Engineer: The target is a bacterial DUF433 domain-containing protein: MGWEERITVDPKVMGGKPCIRGMRITVGTLLTLLRHQTPEEILRDYPYLEPEDIDAALAYAAHLADQEVRA
The starting minibinder is: NSADKIPKEEREEIIKKAGQVAKNIGNDYKELREKGKSKKEALEILKDKLEAIELAFLGIAVLLKLKYPKISKKEIAEIFKDPEKELKDILN

The predicted pose of the binder on its target:
Amino acid sequence: MGWEERITVDPKVMGGKPCIRGMRITVGTLLTLLRHQTPEEILRDYPYLEPEDIDAALAYAAHLADQEVRA
Amino acid sequence: NSADKIPKEEREEIIKKAGQVAKNIGNDYKELREKGKSKKEALEILKDKLEAIELAFLGIAVLLKLKYPKISKKEIAEIFKDPEKELKDILN
């Protein structure tokens, strides 16, 4: 999964937090939405998001879990 | 039934790993404070790592909900209760 194409880190955007494709929506915000809503509901309410953005956010989170939990 | 609950082995592994992550960052914080950094300075130094840990825990919670759709938010919260308390104690 190629999350690198869609997850951006730019000091000028949201203080350098990981965001979706340079937009002012953070990975954290998208993951929080996913705890409470289906992907279909999210894509309806945020039409500038794409299904691949959701996949990228999940892949990025899995990557971080692997890095931060590594022994 | 089993679809409503995380398998015991998977739950215990997640708790163990999340606990180790919280313990490691807690130790990093203590080391910075012992070297004379203020609380504010120590948290600024660890800011990116703390954010990555928050995202990792959030991501695991989302992945668990997707894998076990009938699991309650309360059950997911119990998994991270102790690691999140340790992180919160650092921030206080």

Analyst: All structures and binding effects here are computed estimates, with no experimental test behind them.

Engineer: Is K17->R/L66->S in the binder expected to be affinity-enhancing or affinity-reducing?

Analyst: Expected to be reducing, so the starting design remains the current lead. Arginine at binder position 17 meets target V69 just as lysine did, but serine at 66 gives up leucine's contact with target L58. Binder V21 also loses target E68, and binder V62 loses target R35. Removing the nonpolar leucine is a plausible cause, though the edits aren't separated.

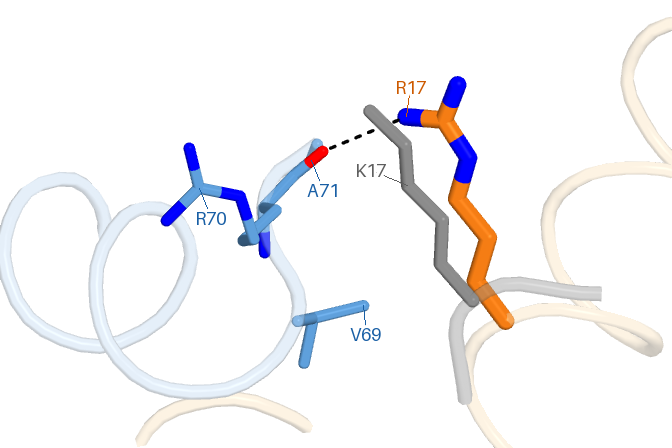
Binder K17->R near target V69, R70 and A71, with the old side chain gray, the new one orange and target residues blue. These views use one predicted model apiece and draw its polar contacts as dashes; the text counts only contacts that most of the models share.

Engineer: Does E51->Q/L55->K/I76->V leave binding unchanged?

Analyst: No, predicted binding drops sharply, with no reliable bound structure. In the current lead, E51 forms a salt bridge with target K17, L55 rests against target P18, V27 and L64, and I76 only grazes target R35. Lysine at 55 would put a charge into a nonpolar patch, which may be the main cost.

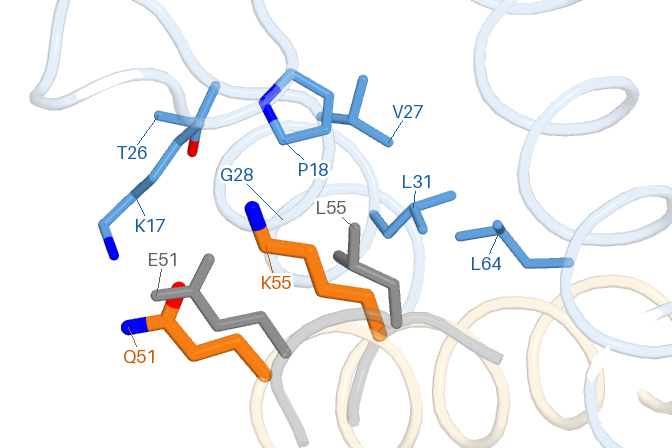
Binder L55->K/E51->Q, overlaid on the earlier pose, with target K17, P18, V27 and L64.

Engineer: After L55->E/I76->A, how well does this binder bind?

Analyst: Probably far less well than before, and its placement is uncertain. Glutamate brings the opposite charge to the same nonpolar patch, suggesting that neither sign suits it. Shortening I76, on the binder's third helix, could contribute too.

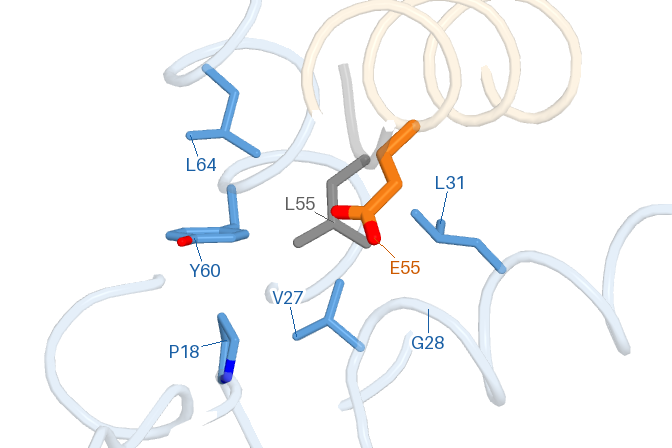
Binder L55->E with target P18, V27, Y60 and L64.

Engineer: Should A56->W/I60->W enhance affinity or reduce it?

Analyst: It is expected to reduce it greatly, and no convincing complex emerges. On the binder's second helix, A56 lies against target L64 and A65, and I60 against target A65. Helices that meet through alanines sit close together, so there is probably too little room for both tryptophans.

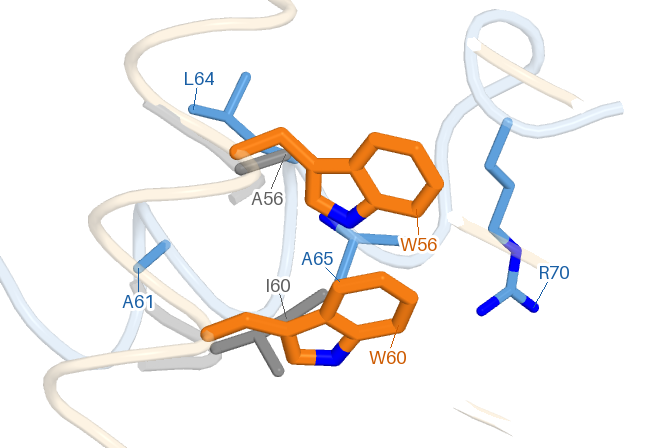
Binder A56->W/I60->W with target A61, L64 and A65.

Engineer: Does binding stay the same with I53->H/K73->I?

Analyst: No, it goes down in the prediction. Histidine at 53 loses isoleucine's steady contact with target E68, and isoleucine at 73 only skims target H36, where lysine had rested. Binder L55, L58 and V62 also shed contacts, so the effect seems to spread along the second helix.

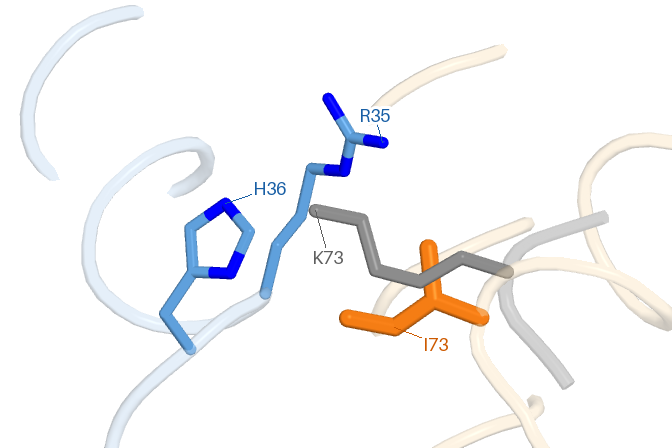
Binder K73->I beside target R35 and H36.

Engineer: How well does the K17->T/L58->K mutant bind?

Analyst: Probably much less well than the current lead, with no dependable pose. Binder L58 normally covers target G28, L31 and R35. A lysine there would replace nonpolar packing with a positive charge beside that arginine, while the shorter threonine at 17 might fall short of target V69.

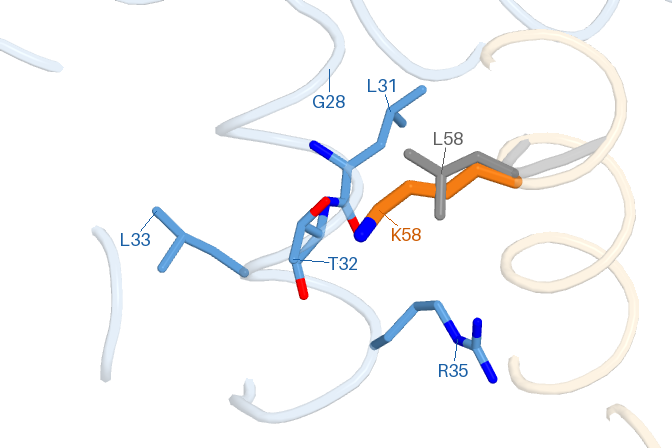
Binder L58->K, overlaid on the earlier pose, with target G28, L31 and R35.

Engineer: Is K17->T/L58->R expected to raise or lower affinity?

Analyst: Expected to lower it greatly, again without a trustworthy complex. Arginine would face the same repulsion from target R35. Both mutants share K17->T, however, so blaming the charge at binder position 58 remains an inference.

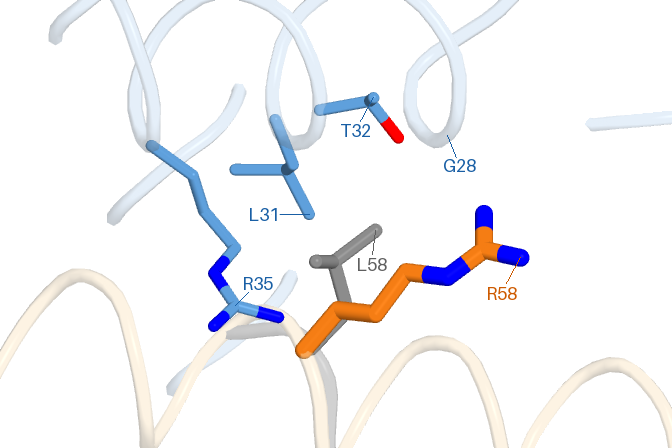
Binder L58->R, overlaid on the earlier pose, with target G28, L31, T32 and R35.

Engineer: Does E51->Q/I53->T leave binding unchanged?

Analyst: Yes, predicted binding is about the same, and the current lead stays. Glutamine at 51 loses the salt bridge to target K17, and threonine at 53 hardly reaches target E68. Meanwhile, binder K17 gains a salt bridge to target D66, and binder N24 a hydrogen bond to the backbone of target E68. Either the old contacts matter little or the new ones compensate.

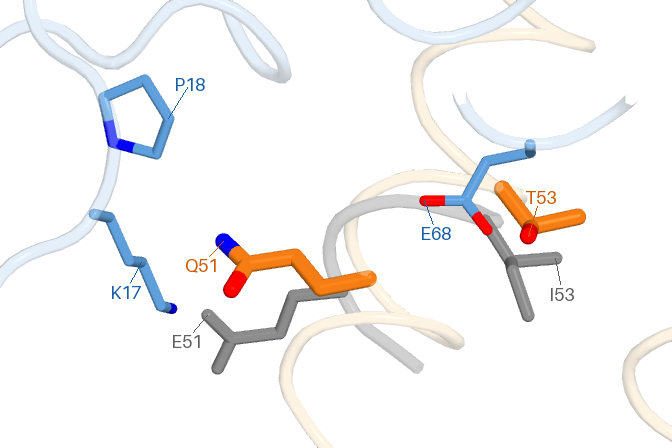
Binder E51->Q/I53->T with target K17, P18 and E68.

Engineer: After A52->T/L58->V, how well does it bind?

Analyst: Probably less well than before. Threonine at 52 keeps alanine's contacts with target L64 and E68. Valine at 58 holds target L31 and R35 but loses G28, and nearby packing rearranges. Both new residues branch close to the backbone, which helices tend to disfavor, but the contacts alone don't settle the cause.

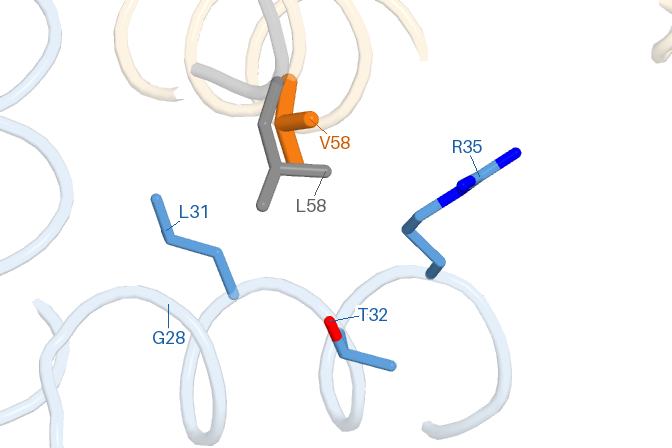
Binder L58->V with target G28, L31 and R35.

Engineer: Is A52->R/L63->Y expected to be affinity-enhancing or affinity-reducing?

Analyst: Expected to be strongly enhancing, and this mutant becomes the current lead. Arginine at 52 still lies against target L64 and adds a salt bridge to target E68, using both its nonpolar stem and its charged tip. Tyrosine at 63 makes less contact with target L58 than leucine did. Elsewhere, binder K17 pairs with target D66, and binder N24 hydrogen-bonds to the backbone of target E68 and V69. The arginine offers an attractive explanation, but neither edit is tested alone.

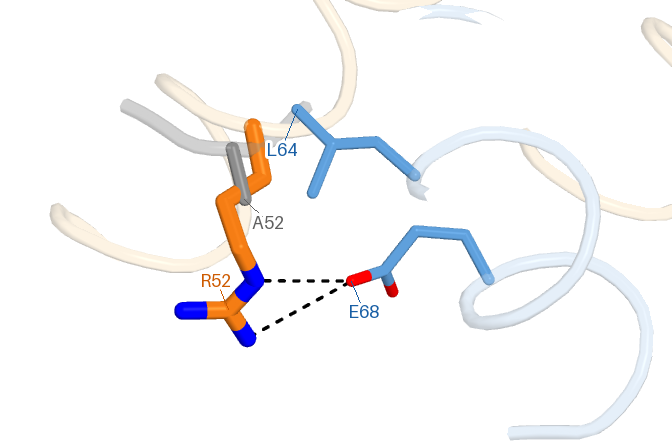
Binder A52->R with target L64 and E68.

Engineer: Does adding K49->R/V62->M leave binding where it is?

Analyst: No, predicted binding goes up, and both edits join the current lead. Lysine at 49 merely touched target E68, whereas arginine forms a salt bridge with it. Methionine at 62 keeps target L34 and R35 but loses target L31 and L58. Binder L55 picks up target L31, and binder K65 gains a hydrogen bond to the backbone of target R35. The benefit could come from the charge pairing, the repacking or both.

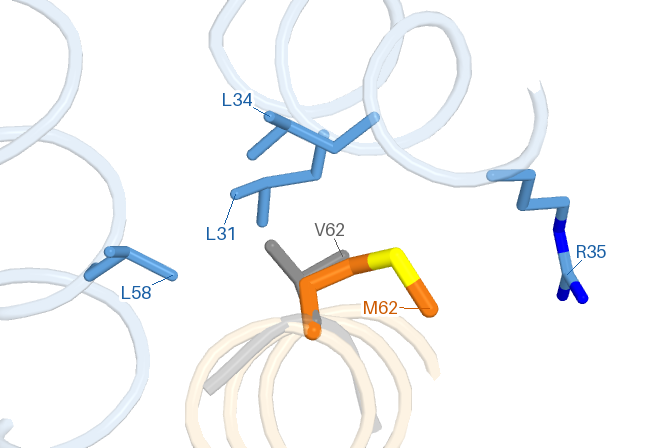
Binder V62->M with target L31, L34, R35 and L58.

Engineer: With A56->W/L58->R, how well does the binder hold on?

Analyst: Probably far less well, and no credible pose is found. Tryptophan would crowd the spot where A56 meets target L64 and A65, while arginine would bring positive charge against target L31 and R35. The improved background evidently can't absorb the pair.

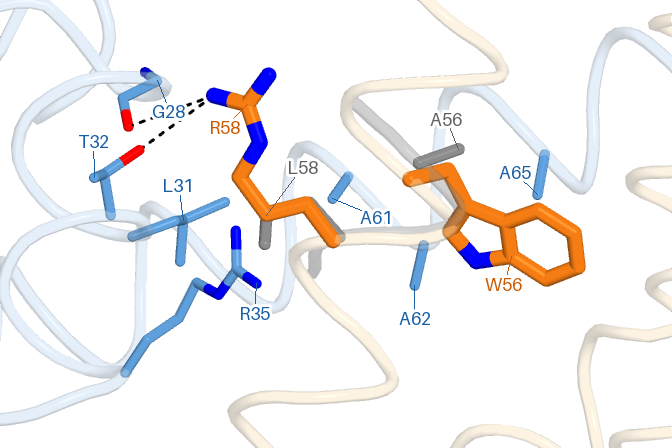
Binder L58->R/A56->W with target L31, R35, A61 and A65.

Engineer: Should V21->G/R49->G/K65->E strengthen or weaken affinity?

Analyst: It is expected to weaken it severely, leaving the bound structure unresolved. The glycines remove V21's packing against target E68 and V69 and R49's salt bridge, and may loosen the binder's helices. Binder K65 donates hydrogen bonds to the backbone of target L34 and R35, a job that a charged glutamate side chain cannot do.

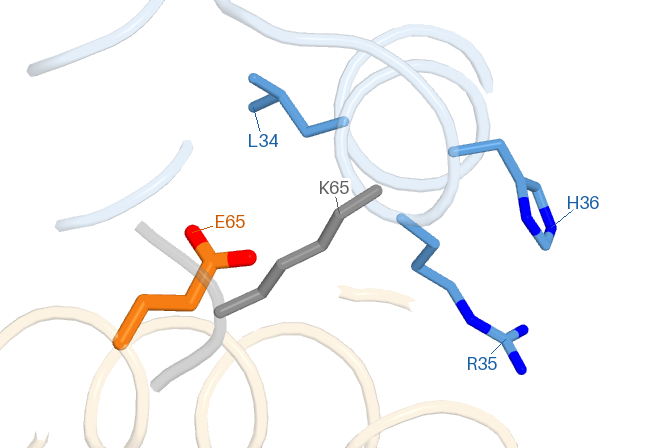
Binder K65->E with target L34, R35 and H36.

Engineer: Is binding unchanged by K17->M/L55->P/G59->I?

Analyst: No, computed binding falls steeply, with no reliable placement. Methionine at 17 cannot keep the salt bridge to target D66. Proline at 55 would disrupt the helix where leucine meets target V27, L31, Y60 and L64. Binder G59 lightly touches target L31, L58 and A61, so isoleucine may not fit. Any of these could be responsible.

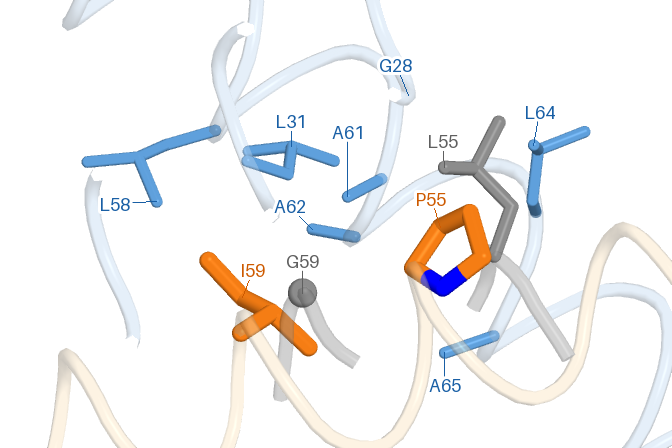
Binder L55->P/G59->I with target L31, L58, A61 and L64.

Engineer: After R49->F/L66->I, how well does it bind?

Analyst: Probably much less well than before. Phenylalanine at 49 touches target E68 but cannot pair with its charge, and binder I53 loses contact with that glutamate. Isoleucine at 66 keeps leucine's contacts with target L34 and P39, which makes the missing salt bridge the likelier explanation.

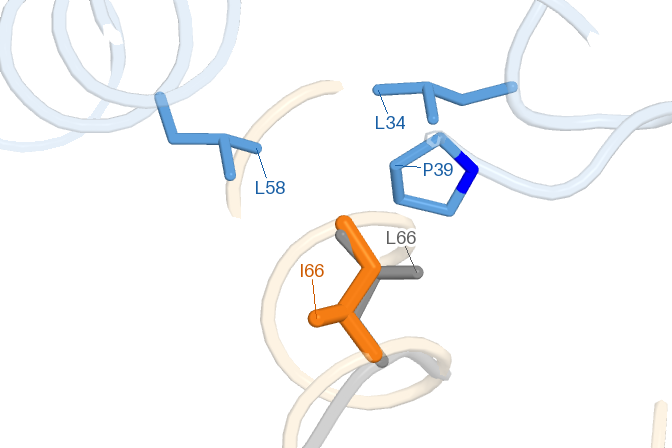
Binder L66->I with target L34, P39 and L58.

Engineer: Is R49->K/L55->D/Y63->L expected to enhance or reduce affinity?

Analyst: Expected to reduce it greatly. Lysine at 49 retains the salt bridge to target E68, and leucine at 63 regains packing against target L58. Aspartate at 55, however, only brushes the nonpolar patch that leucine filled. That fits the other charged replacements there, although undoing two earlier edits may also matter.

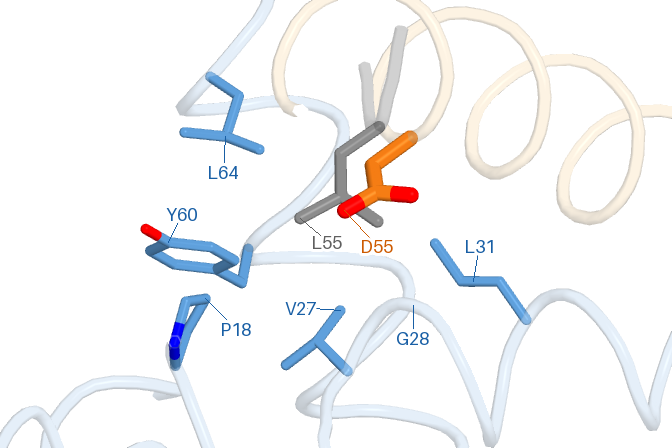
Binder L55->D with target V27, L31, Y60 and L64.

Engineer: Does V21->I/I25->F/M62->V leave binding unchanged?

Analyst: No, modeled binding goes up, and all three edits enter the current lead. On the first helix, the larger isoleucine at 21 keeps target E68 and V69 and also reaches A65. Returning to valine at 62 recovers target L31 and L58, though binder L55, K65 and L66 give up contacts gained earlier. Position 25 has no stable target contact before or after, so any effect there is probably indirect. Each edit's share is unknown.

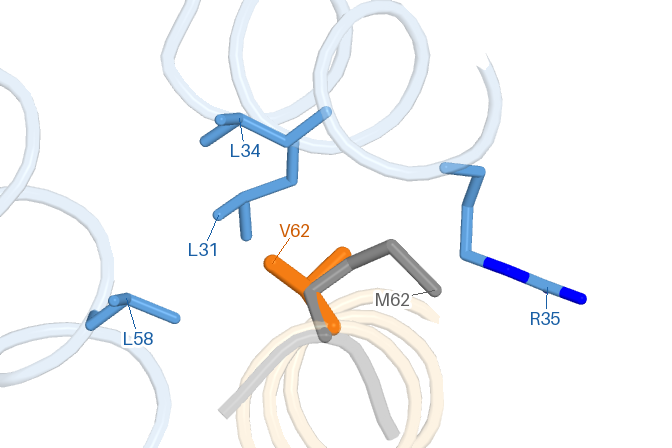
Binder M62->V with target L31, L34, R35 and L58.

Engineer: After R49->V/L55->F, how well does this binder bind?

Analyst: Probably far less well than before. Valine at 49 loses the salt bridge and scarcely reaches target E68. Phenylalanine at 55 keeps target V27, Y60 and L64 and adds P18 and G28, but binder A56 loses target L64. The ring may wedge the helices apart, or its extra contacts may simply fail to offset the lost charge pair.

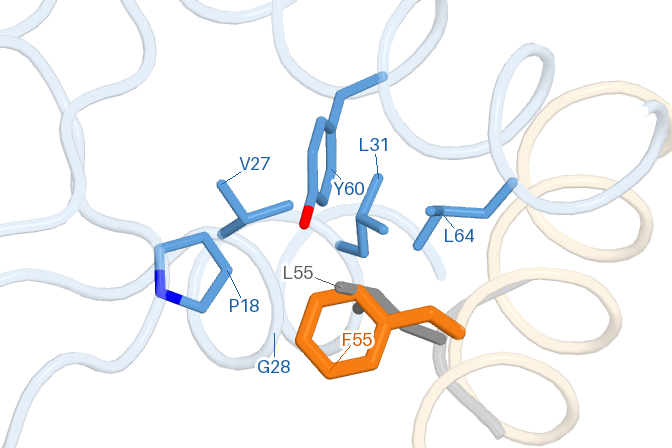
Binder L55->F with target P18, V27, G28, Y60 and L64.

Engineer: Which design comes out best overall?

Analyst: The one carrying V21->I/I25->F/K49->R/A52->R/L63->Y, predicted to bind far better than the start: NSADKIPKEEREEIIKKAGQIAKNFGNDYKELREKGKSKKEALEILKDRLERIELAFLGIAVYLKLKYPKISKKEIAEIFKDPEKELKDILN

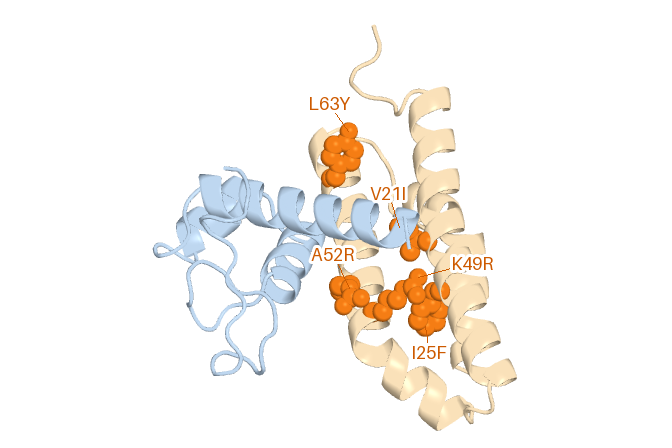
The final complex, with the target pale blue, the binder pale orange and side chains that differ from the start as orange spheres.

Engineer: What does this target want from a binder?

Analyst: The predictions favor a nonpolar face on the binder's second helix: leucine at 55 against target V27, Y60 and L64, leucine at 58 against target L31 and R35, valine or methionine at 62 against target L34 and R35, and leucine at 66 against target P39. Small residues at 56 and 59 appear to let the helices approach closely.

Around that face, they favor binder arginines at 49 and 52 pairing with target E68, isoleucine at 21 against target A65, E68 and V69, and binder K17 pairing with target D66. Binder N24 and K65 supply hydrogen bonds to the target backbone.

They disfavor charge or proline at binder position 55, positive charge at 58, bulk at 56 or 59, and an uncharged residue at 49. Since every mutant combines edits, these preferences for single positions remain inferences.